# Nanobody variants against 6-carboxy-5,6,7,8-tetrahydropterin synthase

The target, bacterial 6-carboxy-5,6,7,8-tetrahydropterin synthase: MKTSITKICTFAAAHSLPNHQGRCRNLHGHTYTLEVTVEGAIREDGPAAGMVLDFADLEQAIEDLVLSRLDHSYLNEVLEVVPTAEAIAGWVFTVLRQRGLPVTRVRLWESPTSHADVTE

The starting binder, a 119-residue nanobody: QLQLVESGGGLVQPGGSLRLSCEASGFTFTRNSRYWYRQAPGKQRELVAFIGYNGGANYADSVKGRFTISRDNAKNTVYLQMNSLRPEDTAIYYCAKIYEENGEYEFYWGKGTPVTVSS

Predicted complex (target, then binder):
Amino acid sequence: MKTSITKICTFAAAHSLPNHQGRCRNLHGHTYTLEVTVEGAIREDGPAAGMVLDFADLEQAIEDLVLSRLDHSYLNEVLEVVPTAEAIAGWVFTVLRQRGLPVTRVRLWESPTSHADVTE
Amino acid sequence: QLQLVESGGGLVQPGGSLRLSCEASGFTFTRNSRYWYRQAPGKQRELVAFIGYNGGANYADSVKGRFTISRDNAKNTVYLQMNSLRPEDTAIYYCAKIYEENGEYEFYWGKGTPVTVSS
Repeated sequence: MKTSITKICTFAAAHSLPNHQGRCRNLHGHTYTLEVTVEGAIREDGPAAGMVLDFADLEQAIEDLVLSRLDHSYLNEVLEVVPTAEAIAGWVFTVLRQRGLPVTRVRLWESPTSHADVTE
Repeated sequence: QLQLVESGGGLVQPGGSLRLSCEASGFTFTRNSRYWYRQAPGKQRELVAFIGYNGGANYADSVKGRFTISRDNAKNTVYLQMNSLRPEDTAIYYCAKIYEENGEYEFYWGKGTPVTVSS
């Protein structure tokens, strides 16, 4: 049996897509919904006994490593690639994995009906 | 009233230093990235540096090692320490931040502070 937890948060950011035809070439923004899923064994002892990871610890990691850089920012200056939903989700996945979090999926909603997934 | 107010510009000799400040006021959201751009006469506005609320600083290659961006969140103020100034650093320096209203996003710009590097 594999166990995972997901934390969902939102942030607002602006970007431009310089190779796009039409309005996306100009500065515009979205309220993004970010889902971060971690997978792991249920802990047997300590303050997080019975959990894969304490939700508060996951939330704090997302705040410190992701939202502090993305929220109310111009994403083109944060990412080294064109900040499509796919690229932003990939950046989030990489940042969290590099800090040792067992992230298995990042889902980034660019609108209520459009999202990108990055999985391990 | 929404304001970004730059200060600290002036005339300086090559090799000199200046410290720019930008205070933001009137914005409801303050936990955002802050930017310094510059524009020389006849040229496009270009990024100099930016700093995230809790994140690191980022610099254009042309200023890396000479300029340092910092912020004081309690004062809602961002700074640009400019060392080893060169004539090509002559420009009007603008601070900026992303502003959102009713689903519309824009860079909100200060009025600028002129910097002249000349012997």

The target site comprised strand residues A12–A14 and H28–T31, loop residues L27 and D71–Y74, and helical residues E63, D64, L67–R69, E77 and V78. Numbering is sequential along each chain, without an antibody scheme. None of these binders was made or assayed; all structures and outcomes were computed.

## 1. N32→G

Under N32→G, predicted affinity went up, and this mutant became the parent sequence, the design on which further edits were made. The starting binder could not be placed reliably, whereas G32, in CDR1, now just grazed target D71 and H72. Glycine may have helped by making room or freeing the backbone.

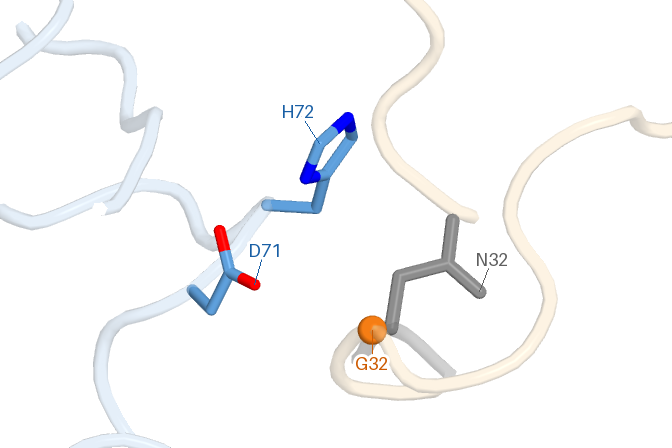
N32→G near target D71 and H72, with the old side chain gray, the new residue orange and the target blue. Dashes in these pictures mark polar contacts in a single prediction; the text goes by what most predictions agree on, which may be fewer bonds.

## 2. F29→L/Y53→R

F29→L/Y53→R was predicted to enhance affinity over the parent sequence and was carried forward. In CDR1, L29 gave up the phenylalanine's contact with target H72. In CDR2, R53 kept a main-chain hydrogen bond to target S68 and added salt bridges to E63 and D71.

Elsewhere, binder R31 paired with target D71, binder S33 hydrogen-bonded to S73 and binder Y105 met A13, while binder F107 left L27. Charge complementarity is a plausible explanation, but neither edit was tried alone.

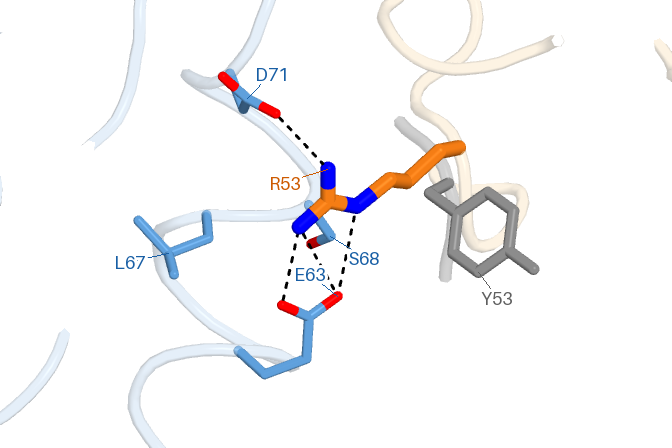
Y53→R with target E63, L67, S68 and D71.

## 3. F107→W

The prediction classed F107→W as affinity-lowering, and it was dropped. Either ring at this CDR3 position lay against target Y74, but with tryptophan, binder S33 lost its hydrogen bond to S73 and binder I98 came away from H72 and S73. The larger ring probably displaced its neighbors.

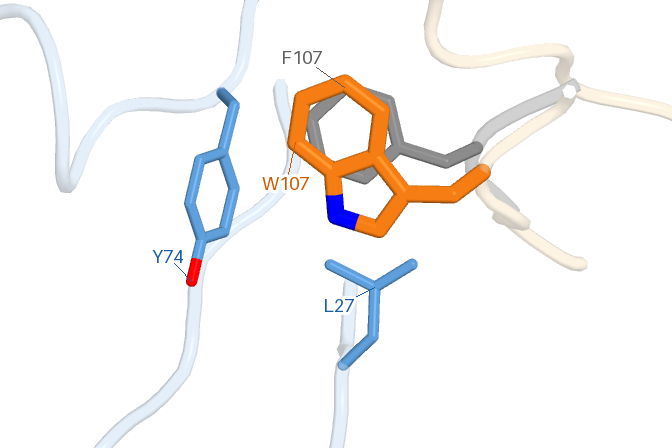
F107→W with target L27 and Y74.

## 4. G32→E

Under G32→E, modelled affinity fell sharply, so glycine stayed. The mutant had no dependable binding geometry. A carboxylate here would plausibly crowd the target loop and repel its D71.

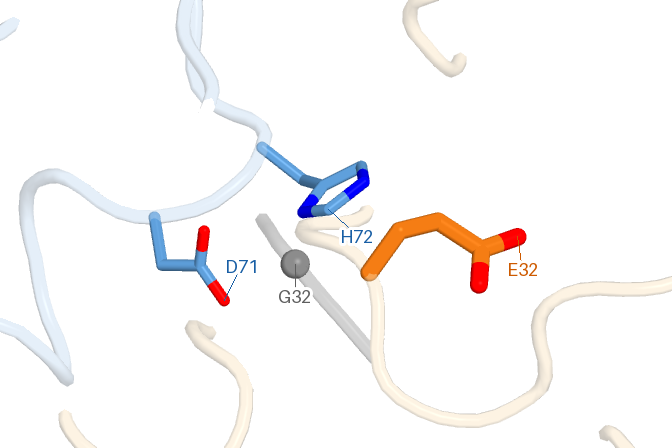
G32→E beside target D71 and H72.

## 5. G32→A/S33→L

Compared with the parent sequence, G32→A/S33→L was predicted to reduce affinity greatly and was discarded. Binder S33 had hydrogen-bonded to target S73 and, backbone to backbone, to H72; the mutant could not be positioned with confidence. Both edits added bulk where CDR1 approached the target, and either could have been responsible.

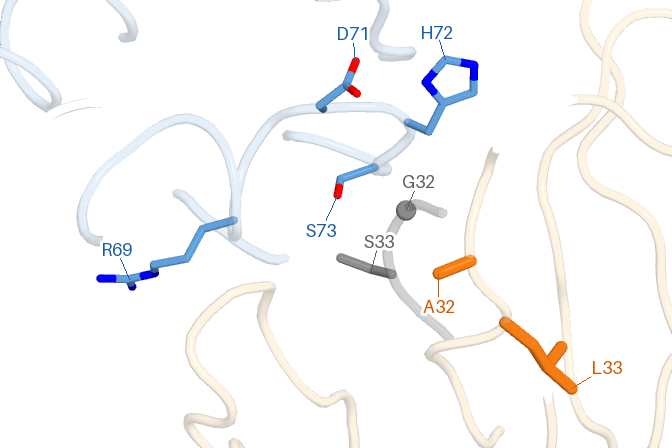
G32→A/S33→L laid onto the parent sequence's pose, with target R69, D71, H72 and S73.

## 6. G52→Y

G52→Y was computed to be strongly affinity-enhancing and gave the new parent sequence. In CDR2, glycine had only brushed target S68, whereas tyrosine rested against R69. An aromatic ring suits arginine's long chain and flat, charged end. That gain apparently outweighed the loss of contacts from binder Y35 and Y37 to target E77, and from binder F50 to V78.

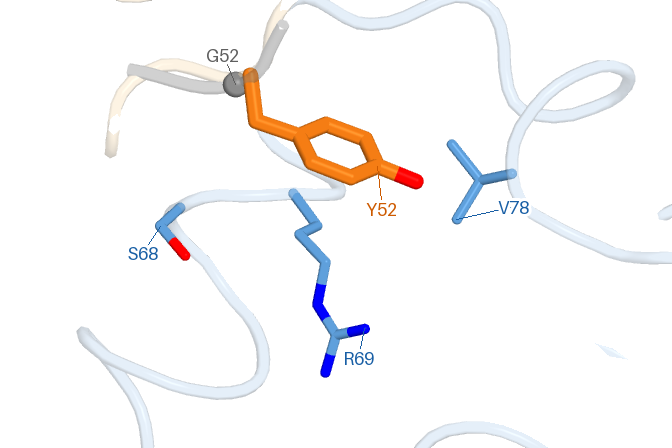
G52→Y with target S68, R69 and V78.

## 7. S33→T

Under S33→T, predicted affinity held about steady, and the parent sequence kept serine. Threonine reproduced the main-chain bond to target H72 and both the hydrogen bond and packing with S73, although binder Y35 stopped packing against Y74. An extra methyl group seemed tolerable with the hydroxyl retained.

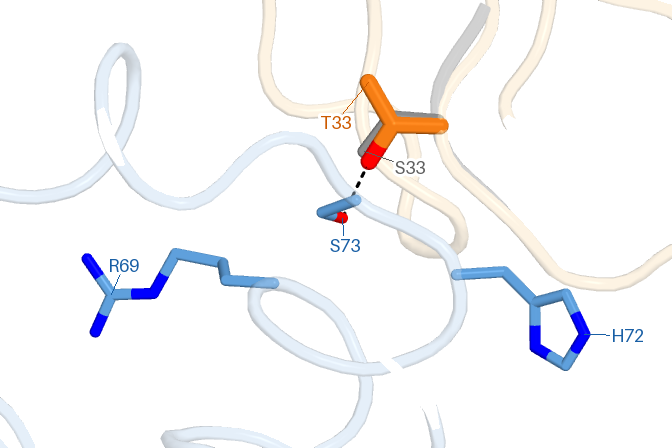
S33→T with target R69, H72 and S73.

## 8. G32→A/F50→L

G32→A/F50→L was expected to reduce affinity relative to the parent sequence and was set aside. In CDR2, leucine met target E77 as phenylalanine had, while A32 scarcely reached target H72. Binder S33, however, lost its main-chain bond to H72 and its packing against S73. That suggested alanine had disturbed its neighbor, though the two edits were not separated.

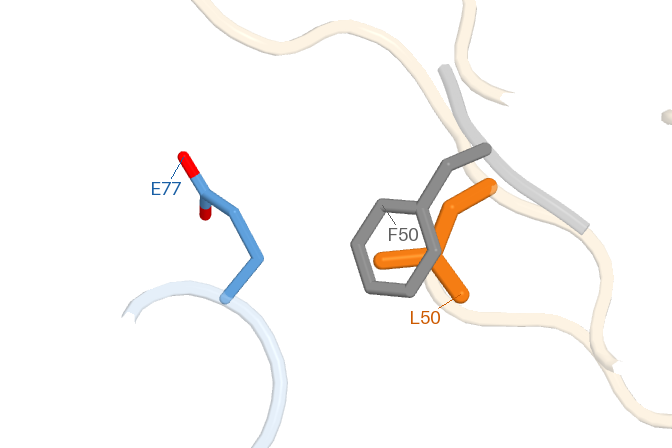
F50→L beside target E77.

## 9. S33→R

S33→R was modelled as severely affinity-lowering and was not kept. Serine had fitted closely against target H72 and S73, but with arginine no credible complex emerged. The side chain was probably too long, and nearby target R69 may have repelled it.

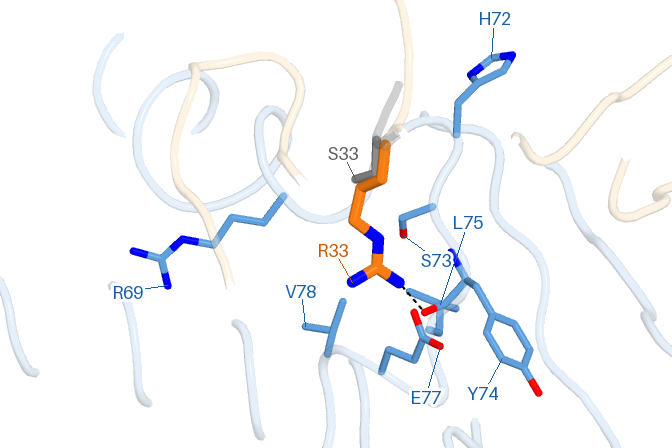
S33→R with target residues including R69, H72, S73 and E77.

## 10. S33→D/N54→S

Under S33→D/N54→S, computed affinity dropped steeply, leaving the parent sequence unchanged. Binder S33 had held target H72 and S73, while N54 in CDR2 had packed against and hydrogen-bonded to S68. The mutant's placement was uncertain. Burying a charge at 33 or shortening the reach at 54 could each have contributed.

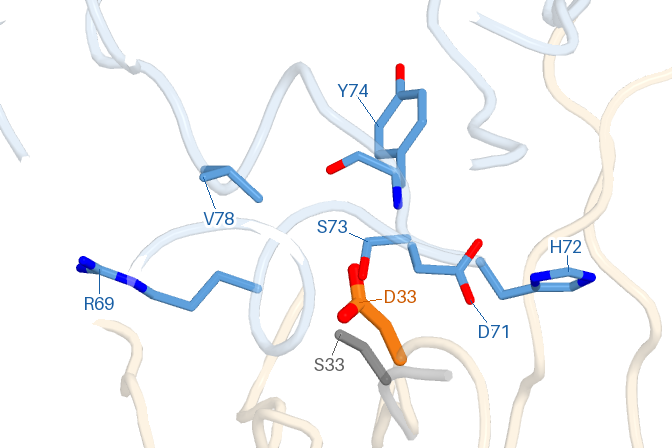
S33→D superposed on the parent sequence's pose, with target residues including D71, H72 and S73.

## 11. Y105→E

Against the parent sequence, Y105→E was predicted to weaken binding greatly, so tyrosine stayed. This CDR3 residue had covered target A12–A14 and H28–H30 and hydrogen-bonded to the H30 backbone. Glutamate gave no reliable pose, presumably because a smaller, charged side chain could not replace a broad ring across those strands.

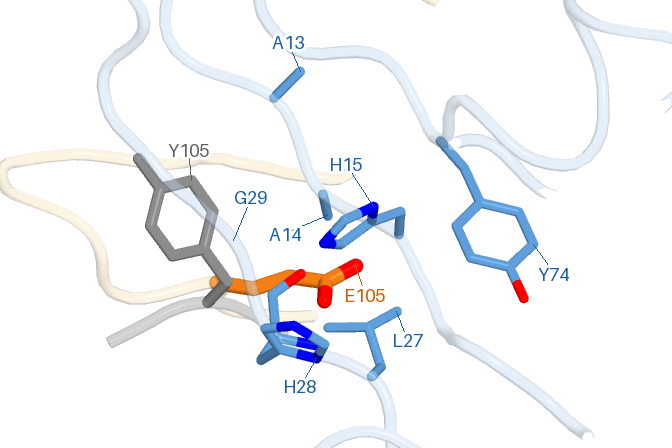
Y105→E laid onto the parent sequence's pose, with target residues including A13, A14, H28 and G29.

## 12. S33→A

The prediction marked S33→A as affinity-lowering, and it was dropped. Alanine preserved the main-chain bond to target H72 but lost the hydrogen bond and packing with S73. Together with the threonine result, this pointed to a useful role for the hydroxyl.

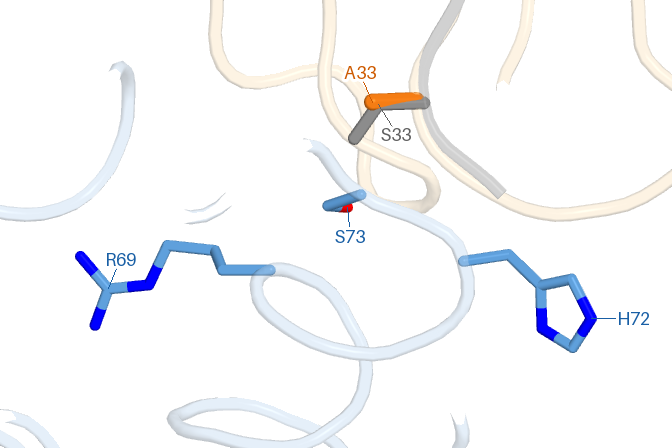
S33→A with target R69, H72 and S73.

## 13. Y35→M

Under Y35→M, expected affinity went far down, and the edit was not retained. Y35, in CDR1, had lain against target Y74 and hydrogen-bonded to its backbone. Methionine offered neither ring nor hydroxyl, which may explain why the mutant found no convincing placement.

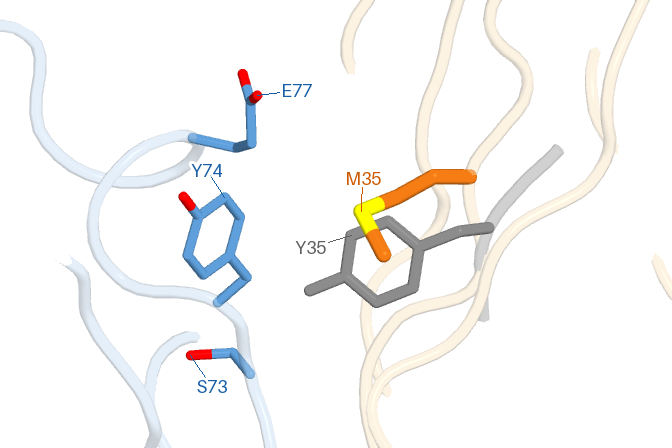
Y35→M with target S73, Y74 and E77.

## 14. Y35→T

Y35→T was predicted to bind much more weakly than the parent sequence and was discarded. Threonine hydrogen-bonded to target E77 in place of the Y74 contacts. Binder S33 also released target S73, and binder I98 left H72. A hydroxyl on so short a side chain apparently could not stand in for tyrosine.

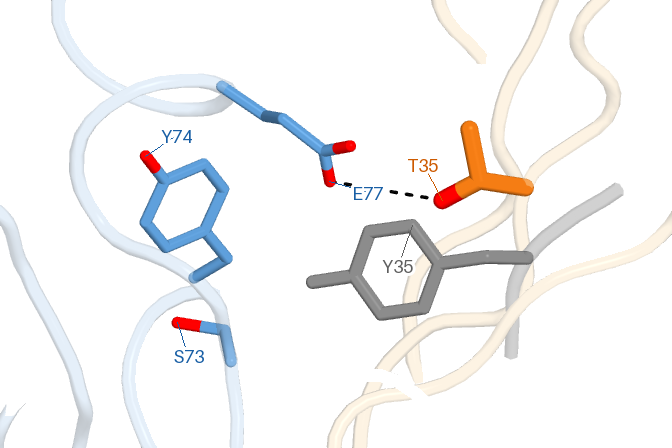
Y35→T with target S73, Y74 and E77.

## 15. G32→R

G32→R was computed to be affinity-lowering, so glycine remained. Arginine packed against and hydrogen-bonded to target H72, which glycine had hardly reached. Yet binder S33 lost its main-chain bond to H72 and its packing with S73, as in G32→A/F50→L. A side chain at 32 seemed to unseat its neighbor even while making contacts of its own.

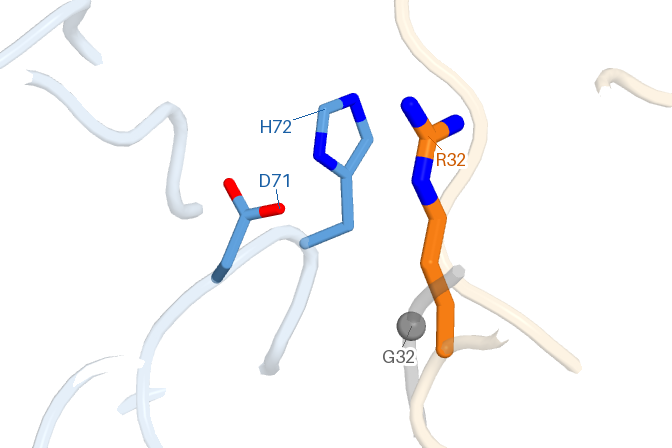
G32→R beside target D71 and H72.

## 16. S33→H/Y52→W

Under S33→H/Y52→W, predicted affinity fell a long way, and neither edit was kept. W52 still leaned on target R69. H33 kept the H72 main-chain bond and S73 packing but traded the S73 hydrogen bond for one to the R69 backbone, and binder Y37 regained its bond to E77. These contacts did not explain so large a loss.

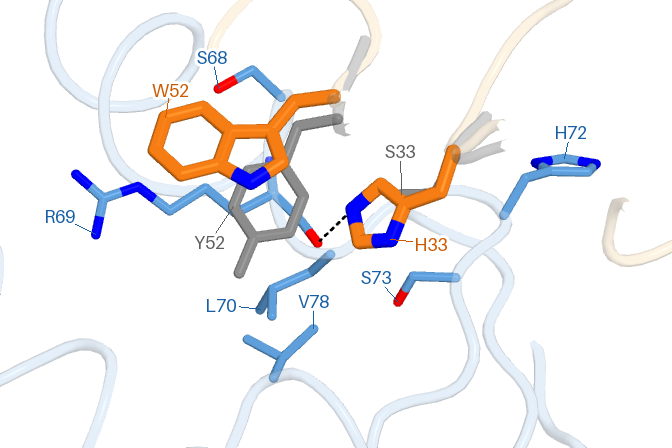
S33→H/Y52→W with target residues including S68, R69, H72 and S73.

## 17. I98→W

Relative to the parent sequence, I98→W was predicted to cut affinity sharply and was set aside. In CDR3, isoleucine had touched target A14, H72, S73 and Y74; tryptophan exchanged H72 for L27. Binder Y105 also lost target H28, and binder F107 lost Y74, suggesting that the indole crowded the surrounding rings.

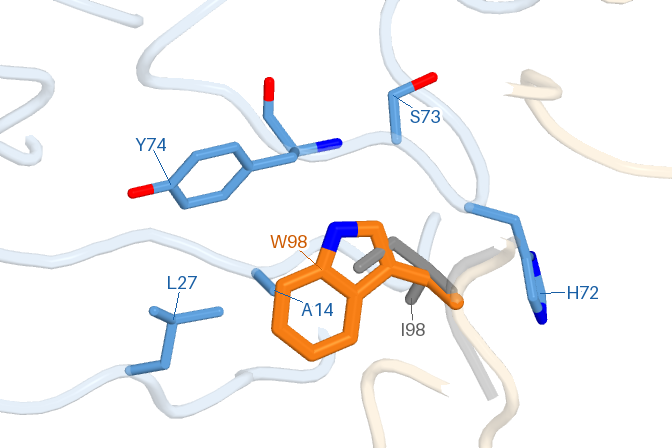
I98→W with target A14, L27, H72, S73 and Y74.

## 18. Y35→F

Y35→F was modelled as strongly affinity-lowering, and the parent sequence stood. Phenylalanine still met target Y74 and also reached E77, but the hydrogen bond to the Y74 backbone disappeared, as did binder S33's packing with S73. Contacts from binder Y37 to target E77 and binder F50 to V78 did not compensate. Since only the hydroxyl was removed, its bond probably mattered greatly.

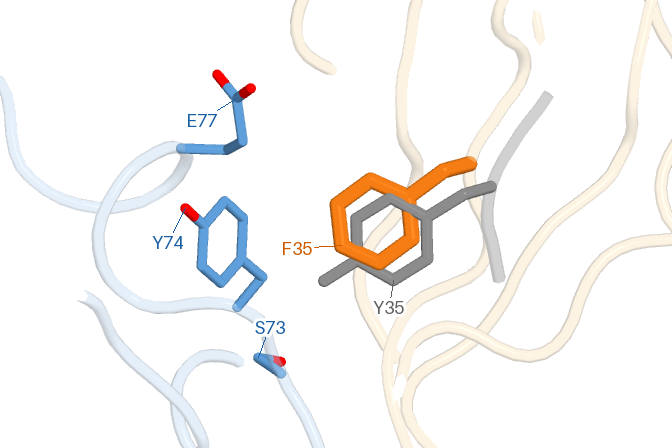
Y35→F with target S73, Y74 and E77.

## The resulting design

The best design overall carried F29→L/N32→G/G52→Y/Y53→R: QLQLVESGGGLVQPGGSLRLSCEASGFTLTRGSRYWYRQAPGKQRELVAFIYRNGGANYADSVKGRFTISRDNAKNTVYLQMNSLRPEDTAIYYCAKIYEENGEYEFYWGKGTPVTVSS

It was predicted to bind far better than the start, with moderate confidence in the modelled interface.

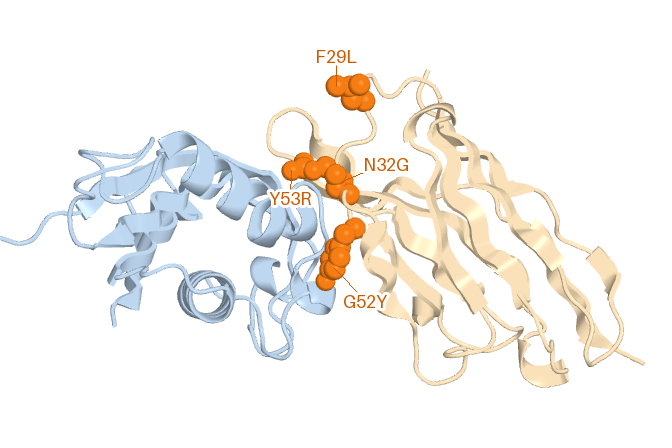
The whole final complex, with the target pale blue, the binder pale orange and side chains that differ from the start as orange spheres.

## What this target wants from a binder

Along the target's H72–Y74 loop, the predictions favored glycine at binder position 32, a small hydroxyl side chain at 33 (serine or threonine), and tyrosine at 35. In CDR3, they favored Y105 across the target strands, with I98 and F107 against target Y74.

On the helical side, they favored tyrosine at binder 52 against target R69. Binder R53 bridged target E63 and D71, binder N54 bonded to S68, and binder F50 and framework L47 lay against E77, although none of these four was varied alone.

The predictions disfavored acids at 32 and 105, bulk or charge at 33, losing the hydroxyl at 33 or 35, and tryptophan at 98 or 107. New contacts did not appear to repay a loosened hold on target H72–Y74.